# Substitutions in a minibinder against arsenate reductase YffB

The surface of arsenate reductase YffB covered by this binder was a largely polar patch of loops and adjoining helical segments. It included a cysteine followed by an aspartate and a threonine, a pair of neighbouring threonines, and several arginines and lysines. The binder, 89 residues long, faced it mainly with its second and third helices.

Target sequence: MKKVMTTIYGIKNCDTIKKCKKWLEANNLTFTYHDYRTDGIDKEMVTTFVKQLGWENVLNKRGTTYRQLTDEQKASLNEETAIELLLEMPAMIKRPVLIHNNEYHLGFKPAQYETLFDI

Starting binder sequence: NPLPDENLTPEERQRHLQIVRSYVQRIIDRIQEYLREHGGDGGDRRLFRQFIVQLLENENDDLQNEGLPESIRQIFDRALDFFIRRYLP

Predicted complex (target, then binder):
Amino acid sequence: MKKVMTTIYGIKNCDTIKKCKKWLEANNLTFTYHDYRTDGIDKEMVTTFVKQLGWENVLNKRGTTYRQLTDEQKASLNEETAIELLLEMPAMIKRPVLIHNNEYHLGFKPAQYETLFDI
Amino acid sequence: NPLPDENLTPEERQRHLQIVRSYVQRIIDRIQEYLREHGGDGGDRRLFRQFIVQLLENENDDLQNEGLPESIRQIFDRALDFFIRRYLP
């Protein structure tokens, strides 16, 4: 097994992603940043996020993009429809998605990351 | 993860409310700044709508990472609905 591998997924020009990257850099941690819009997003990636984390956790129901969905779209949500929506509208994926030591996590809080990275 | 609502002291509730107020005020301030920079009416409607959507999404992401109690988080949810109705009709 290779040494610790860390990947952060998100959308650039987001304060949370900027804060997360700065925190990792300040702690001399190596990571890869994957931007959905410039580096791509596909169904396999979204399906994996959903399988690892649960579609209800991954899909941001409190964000502006969700709030603009039609009532029909909201009423029809399940694992399969969530995957399709997240693939079409990556802004609905809670960010960042962190993969660290093959474990999946959502969001960025310094205290949580201190625990995850043993700092 | 949001703290449970049970057993919030009045002091804890006020601290969390102040966090929400600061986010709401920051949203207001950034919108006002944008309007000042774009003719008072926001200028190009497509760009203005893009700005509002991105601002609200980013502020929601930041607030979501605060881990506020559910009842307090819902206050911010209502504020988001207000901004959407006002600026994204």
């Amino acid at each position: 097994m290779k040494k610790v591998m860390t990947t952060i997924y998100g959308i650039k020009n987001c304060d949370t992603i900027k804060k997360c990257k700065k925190w990792l850099e300040a702690n001399n941690l190596t990571f890869t940043y994957h931007d959905y819009r410039t580096d791509g997003i596909d169904k396999e990636m979204v399906t994996t996020f959903v399988k690892q984390l649960g579609w209800e956790n991954v899909l941001n129901k409190r964000g502006t993009t969700y709030r603009q969905l039609t009532d029909e779209q909201k009423a029809s949500l399940n694992e399969e429809t969530a995957i399709e929506l997240l693939l079409e509208m990556p802004a609905m994926i809670k960010r960042p998605v962190l993969i660290h030591n093959n474990e999946y996590h959502l969001g960025f809080k310094p205290a949580q990351y201190e625990t995850l990275f043993d700092i | 993860n949001p703290l449970p609502d049970e057993n919030l002291t009045p002091e804890e509730r006020q601290r969390h409310l102040q966090i929400v107020r600061s986010y709401v005020q920051r949203i207001i301030d950034r919108i006002q700044e944008y309007l000042r920079e774009h003719g008072g009416d926001g200028g190009d409607r497509r760009l203005f709508r893009q700005f509002i959507v991105q601002l609200l999404e980013n502020e929601n992401d930041d607030l979501q990472n605060e881990g506020l109690p559910e009842s307090i988080r819902q206050i911010f949810d209502r504020a988001l609905d207000f901004f959407i109705r006002r600026y994204l009709p």

All structures and binding outcomes described here were predicted by computation, and none was measured. Each mutant was compared with the parent sequence, meaning the best design up to that point.

## Arginine in place of Glu57, asparagine in place of Asp61

With arginine in place of Glu57 and asparagine in place of Asp61, both in the binder's second helix, predicted affinity fell sharply. Glu57 had hydrogen-bonded to the backbone of target Thr64 and Thr65 and to the Thr65 side chain, while Asp61 had formed a salt bridge with target Arg95. The mutant could not be placed reliably on the target, and this result alone did not separate the two substitutions.

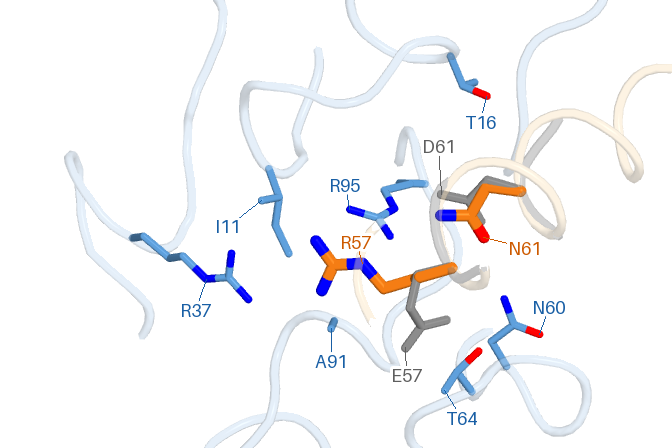
Arginine in place of Glu57 and asparagine in place of Asp61, laid onto the parent's pose, with old side chains gray, new ones orange, and target residues including Thr64, Ala91 and Arg95 blue. Dashes in these pictures mark polar contacts in a single prediction; the text goes by what most predictions agree on, which may be fewer bonds.

## Asparagine in place of Asp61

On its own, asparagine in place of Asp61 was predicted to boost binding greatly. The residue stayed against target Arg95 but exchanged the salt bridge for a hydrogen bond to that arginine's backbone. An amide can donate a hydrogen bond where a carboxylate cannot, which probably suited this spot. The mutant became the parent sequence, and its result implicated Arg57 in the preceding loss.

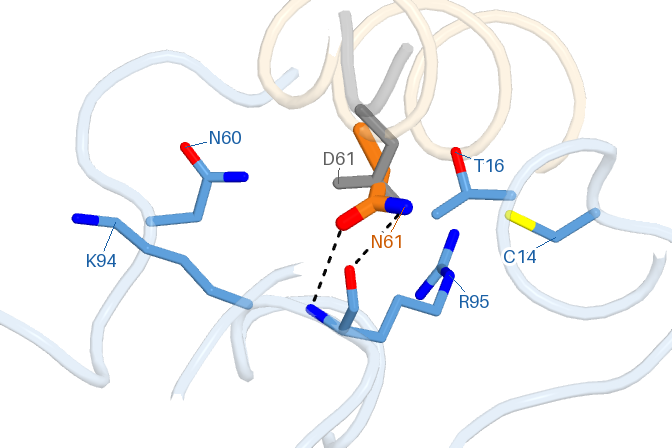
Asparagine in place of Asp61, with target Cys14, Thr16, Asn60, Lys94 and Arg95.

## Tryptophan in place of Asn65

Tryptophan in place of Asn65, in the second helix, had a strongly negative predicted effect. The asparagine had rested against target Thr16 and hydrogen-bonded to the backbone of target Phe108, whereas the tryptophan lay against target Arg62. Other contacts shifted too, and binder Asn58 lost its hydrogen bond to target Arg95. The bulky ring apparently could not fit the original site.

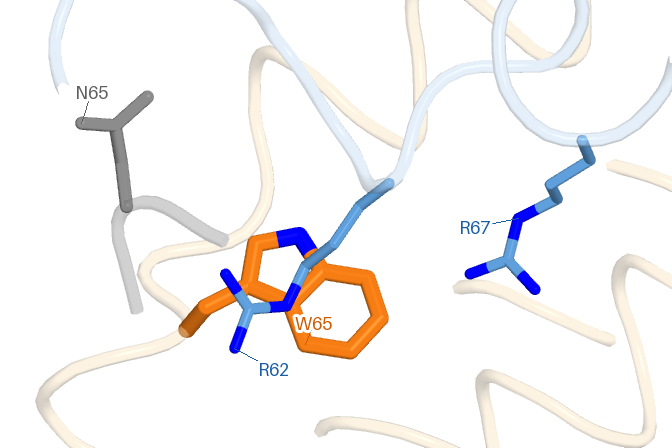
Tryptophan in place of Asn65, with the old binder laid onto the new pose beside target Arg62 and Arg67.

## Tyrosine in place of Asp62, tryptophan in place of Glu66

Predicted affinity was far lower with tyrosine in place of Asp62 and tryptophan in place of Glu66. From the second helix, Asp62 had hydrogen-bonded to the backbone of target Asp15 and Thr16 and to the Thr16 side chain, while Glu66 had only grazed target Lys109. No dependable binding arrangement emerged. Losing the Asp62 bonds was a plausible cause, but neither substitution was tested alone.

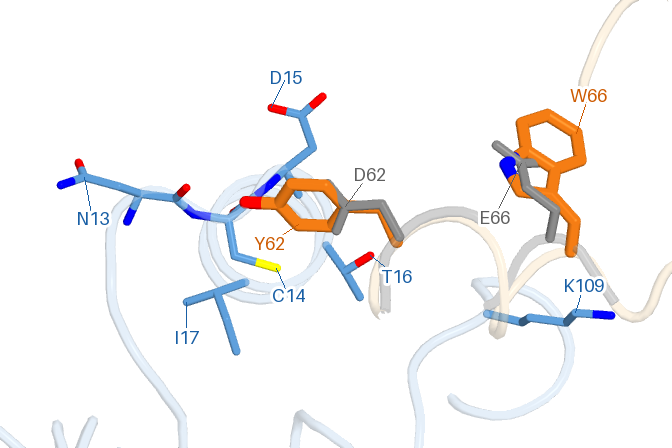
Tyrosine in place of Asp62 and tryptophan in place of Glu66, laid onto the parent's pose near target Cys14, Asp15, Thr16 and Lys109.

## Glutamate in place of Asn61, asparagine in place of Asp62

Together, glutamate in place of Asn61 and asparagine in place of Asp62 were predicted to diminish binding severely. The mutant's position on the target was uncertain, so its contacts could not be read. Glutamate removed the amide that had bonded to the backbone of target Arg95, and asparagine may have been a poorer acceptor for the backbone of target Asp15 and Thr16. Either could have outweighed any relief of the repulsion between binder Asp62 and target Asp15.

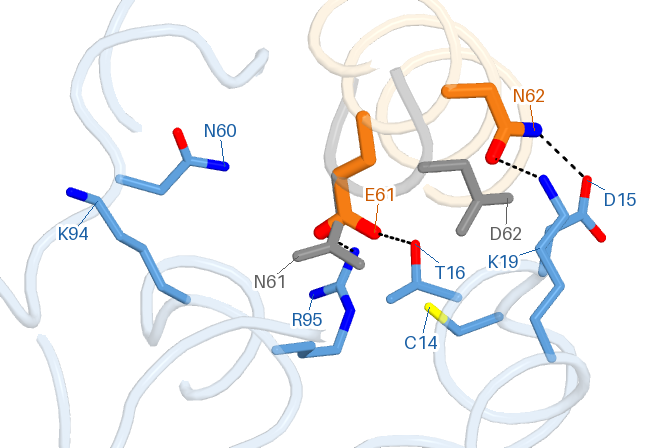
Glutamate in place of Asn61 and asparagine in place of Asp62, with target Asp15, Thr16, Lys19 and Arg95.

## Serine in place of Gln64, glutamine in place of Arg73

Predicted affinity rose with serine in place of Gln64 in the second helix and glutamine in place of Arg73 in the third. Gln64 had hydrogen-bonded to target Asn60, while serine made no lasting contact. Gln73 still touched target Arg62, but without holding a positive charge near target Arg62 and Arg67. Binder Asp77 also shifted its packing from Arg67 to Arg62 and gained a hydrogen bond from its own backbone to Arg67. Reduced repulsion seemed a likely explanation, though the pair was never separated. Both substitutions were carried forward.

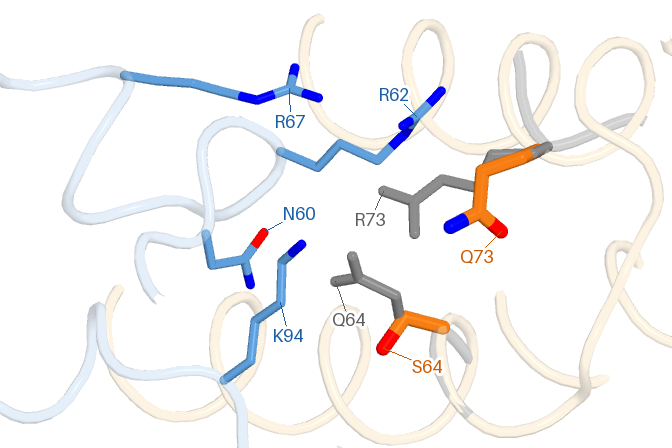
Serine in place of Gln64 and glutamine in place of Arg73, with target Asn60, Arg62, Arg67 and Lys94.

## Aspartate in place of Glu57

For aspartate in place of Glu57, the predicted effect was strongly positive. The shorter side chain kept the hydrogen bonds to the backbone of target Thr64 and Thr65 and to the Thr65 hydroxyl. It now sat against these threonines, giving up contact with target Gly63 and Ala91. Backbone amides near the start of a helix are good partners for a carboxylate, and aspartate may have reached them with less strain or less loss of flexibility. This mutant became the parent sequence.

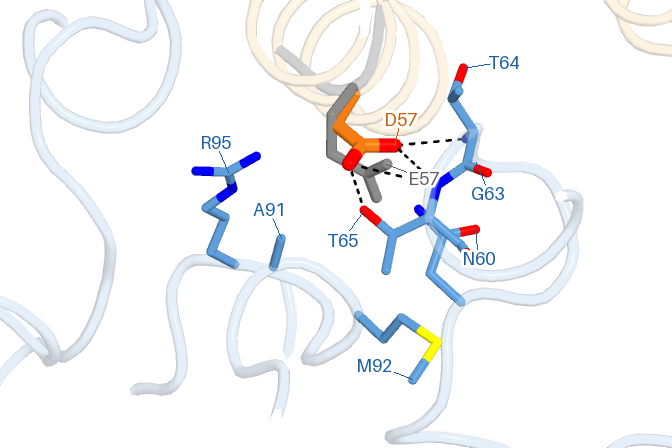
Aspartate in place of Glu57, with target Gly63, Thr64, Thr65 and Ala91.

## Valine in place of Arg49

Valine in place of Arg49, in the second helix, lowered predicted affinity. The arginine had only brushed target Gln68, and valine made no persistent contact. So small a change at the interface did not readily explain the loss, although valine's weaker preference for helices may have contributed.

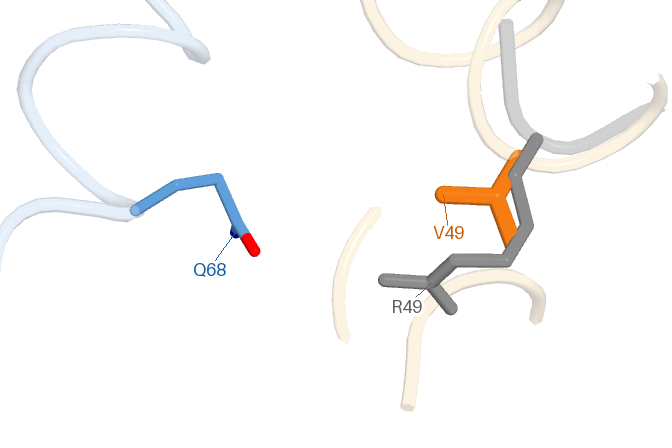
Valine in place of Arg49, with target Gln68.

## Threonine in place of Asn60

Threonine in place of the binder's Asn60 was predicted to diminish binding. This second-helix position remained against target Arg62 and Gly63 but lost its hydrogen bond to the target's own Asn60. The threonine hydroxyl probably lacked the reach of the amide.

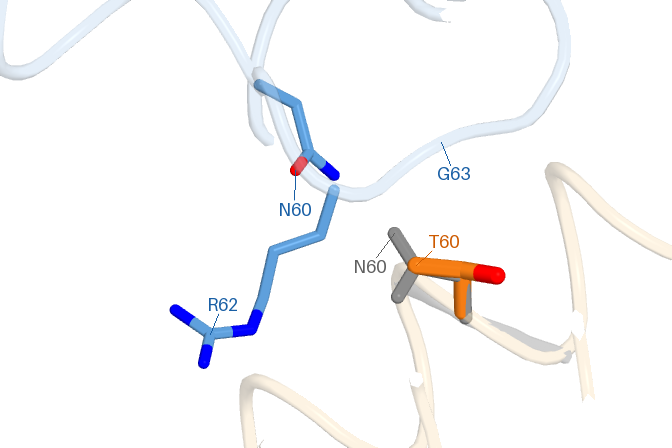
Threonine in place of binder Asn60, with target Asn60, Arg62 and Gly63.

## Threonine in place of Asn65, glutamine in place of Ile84

When threonine in place of Asn65 was combined with glutamine in place of Ile84, predicted affinity fell steeply. In the parent sequence, Asn65 had hydrogen-bonded to the backbone of target Arg95 and Phe108, and Ile84, in the third helix, had leaned on target Thr64 and Arg67. The mutant gave no trustworthy model of the complex, leaving the fate of those contacts unknown.

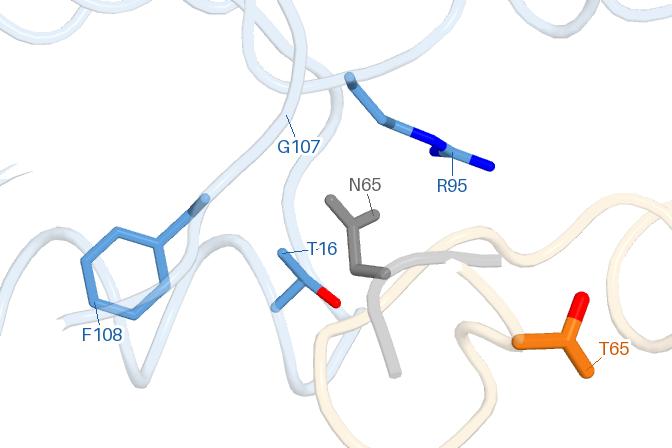
Threonine in place of Asn65, laid onto the parent's pose near target Thr16, Arg95, Gly107 and Phe108.

## Glutamine in place of Asn65

The predicted effect of glutamine in place of Asn65 was negative. Glutamine kept the contact with target Thr16 and the bond to the Phe108 backbone, but lost the bond to the Arg95 backbone. The backbone of binder Glu66 also lost its hydrogen bond to target Lys109. An extra methylene apparently left the amide too far out to bridge the site.

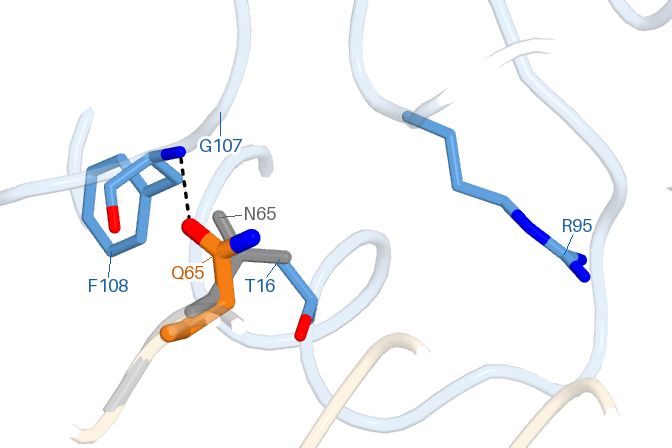
Glutamine in place of Asn65, with target Thr16, Arg95, Gly107 and Phe108.

## Valine in place of Asn60

With valine in place of the binder's Asn60, predicted affinity was much lower. Like threonine, valine stayed against target Arg62 and Gly63 without bonding to target Asn60, and binder Asn58 also lost contact with target Cys14. Valine resembles threonine in shape, so its larger penalty suggested that polarity mattered here as well as reach.

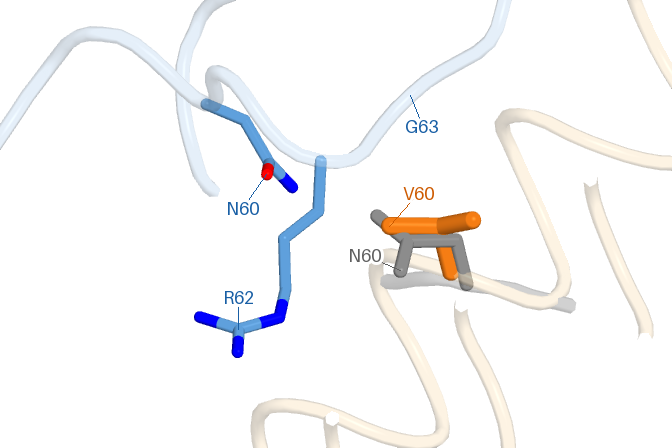
Valine in place of binder Asn60, with target Asn60, Arg62 and Gly63.

## Glutamate in place of Leu56

Predicted affinity fell with glutamate in place of Leu56, in the second helix. Glutamate preserved leucine's contact with target Thr64 and added a hydrogen bond to it, while the link between binder Glu66 and target Lys109 disappeared. The new bond may not have repaid the cost of stripping water from a charged group.

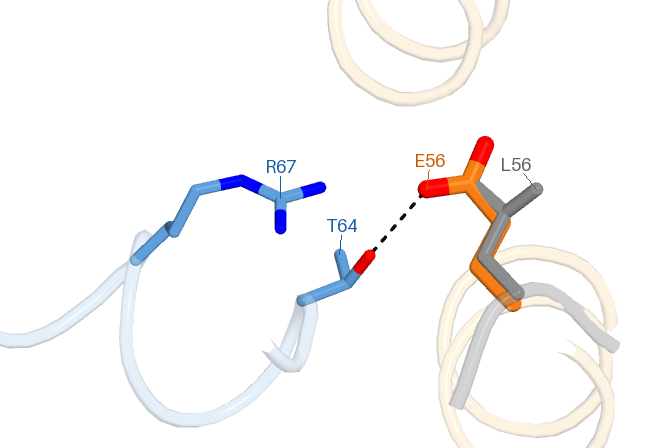
Glutamate in place of Leu56, with target Thr64 and Arg67.

## Glutamate in place of Asp77

In the third helix, glutamate in place of Asp77 had a negative predicted effect. Aspartate had formed salt bridges with target Arg62 and Arg67. Glutamate kept the bridge to Arg62 and its backbone hydrogen bond to Arg67, but lost the Arg67 salt bridge. Binder Asp81 paired with that arginine instead, evidently without making up the difference. The shorter acid seemed better placed between the arginines.

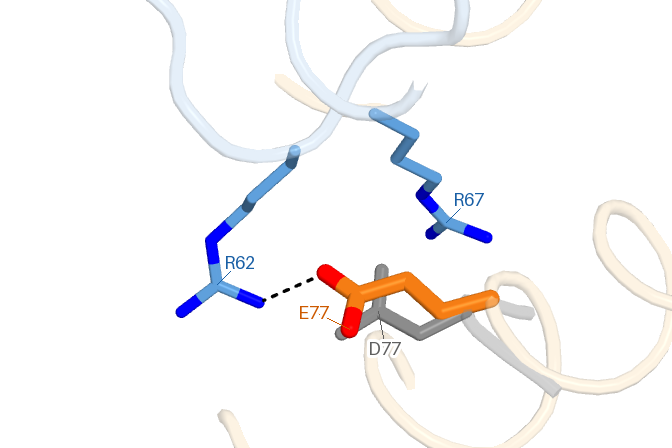
Glutamate in place of Asp77, with target Arg62 and Arg67.

## Glutamine in place of Ile84

Taken alone, glutamine in place of Ile84 left predicted affinity essentially unchanged. Glutamine lay against target Thr64 and Arg67 as isoleucine had, although binder Leu80 lost contact with Arg67. The substitution was not kept. Its neutrality pointed to threonine at binder position 65 as the main cause of the steep fall when the two were combined.

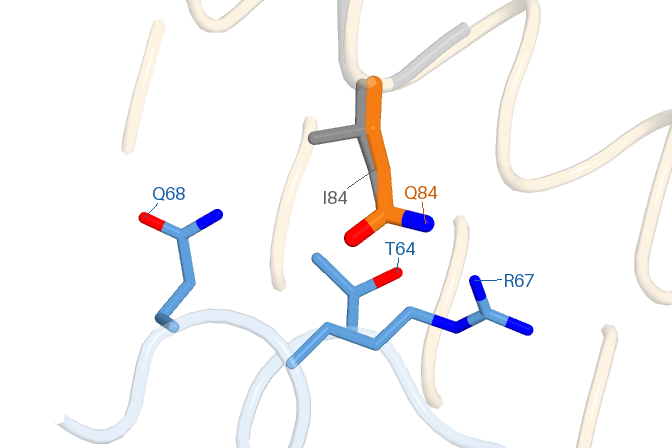
Glutamine in place of Ile84, with target Thr64, Arg67 and Gln68.

## Proline in place of Leu56, aspartate in place of Glu70

A mutant with proline in place of Leu56 and aspartate in place of Glu70 was predicted to diminish binding greatly. Proline still touched target Thr64, and Asp70, in the third helix, kept the salt bridge to target Arg62. Binder Arg49 and Val53 gained contacts, while binder Asn58 and Glu66 lost theirs with target Cys14 and Lys109, respectively. Proline may have distorted the second helix, but a cost from the shorter acid could not be excluded.

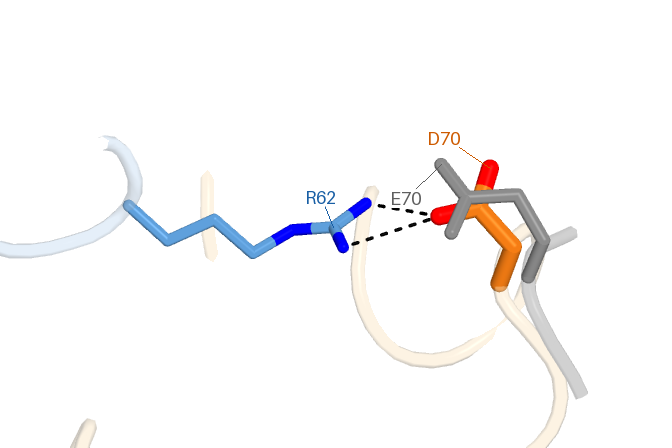
Aspartate in place of Glu70, with target Arg62.

## The resulting design and what YffB favored

The best design overall carried aspartate in place of Glu57, asparagine in place of Asp61, serine in place of Gln64 and glutamine in place of Arg73. Its predicted affinity was far higher than that of the starting binder, and its interface was modelled with confidence.

Final binder sequence: NPLPDENLTPEERQRHLQIVRSYVQRIIDRIQEYLREHGGDGGDRRLFRQFIVQLLDNENNDLSNEGLPESIQQIFDRALDFFIRRYLP

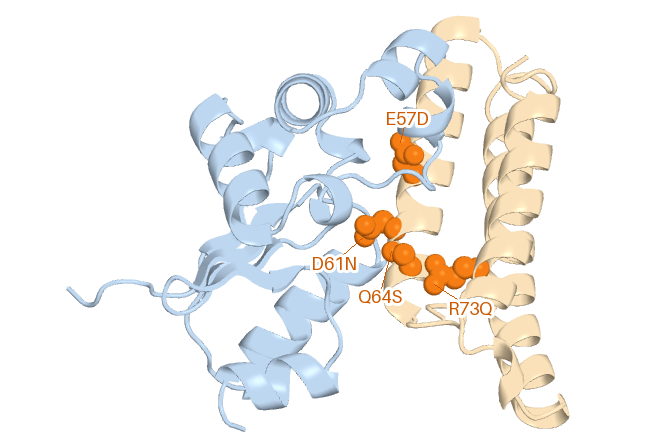
The whole final complex, with the target pale blue, the binder pale orange and the side chains that differ from the start as orange spheres.

The predictions favored short polar side chains on the binder's second helix, many of them bonded to the target's backbone. Aspartate suited position 57, against target Thr64 and Thr65, and was retained at 62, against target Asp15 and Thr16, though that position was changed only in pairs. Asparagine was preferred at binder position 60 for target Asn60, at 61 for the Arg95 backbone, and at 65 for the Arg95 and Phe108 backbone. Leucine at 56 and arginine at 49 fared better than their replacements.

On the third helix, the favored design met target Arg62 with glutamate at 70 and spanned target Arg62 and Arg67 with aspartate at 77. A neutral residue at 73 was favored in company with serine at 64, and position 84 accepted isoleucine or glutamine.

The predictions argued against longer side chains at binder positions 57, 65 and 77, even with the same functional group, and against beta-branched residues at 60 and 65. They also disfavored a positive charge at 57, an acid at 56 or 61, and probably proline within the second helix.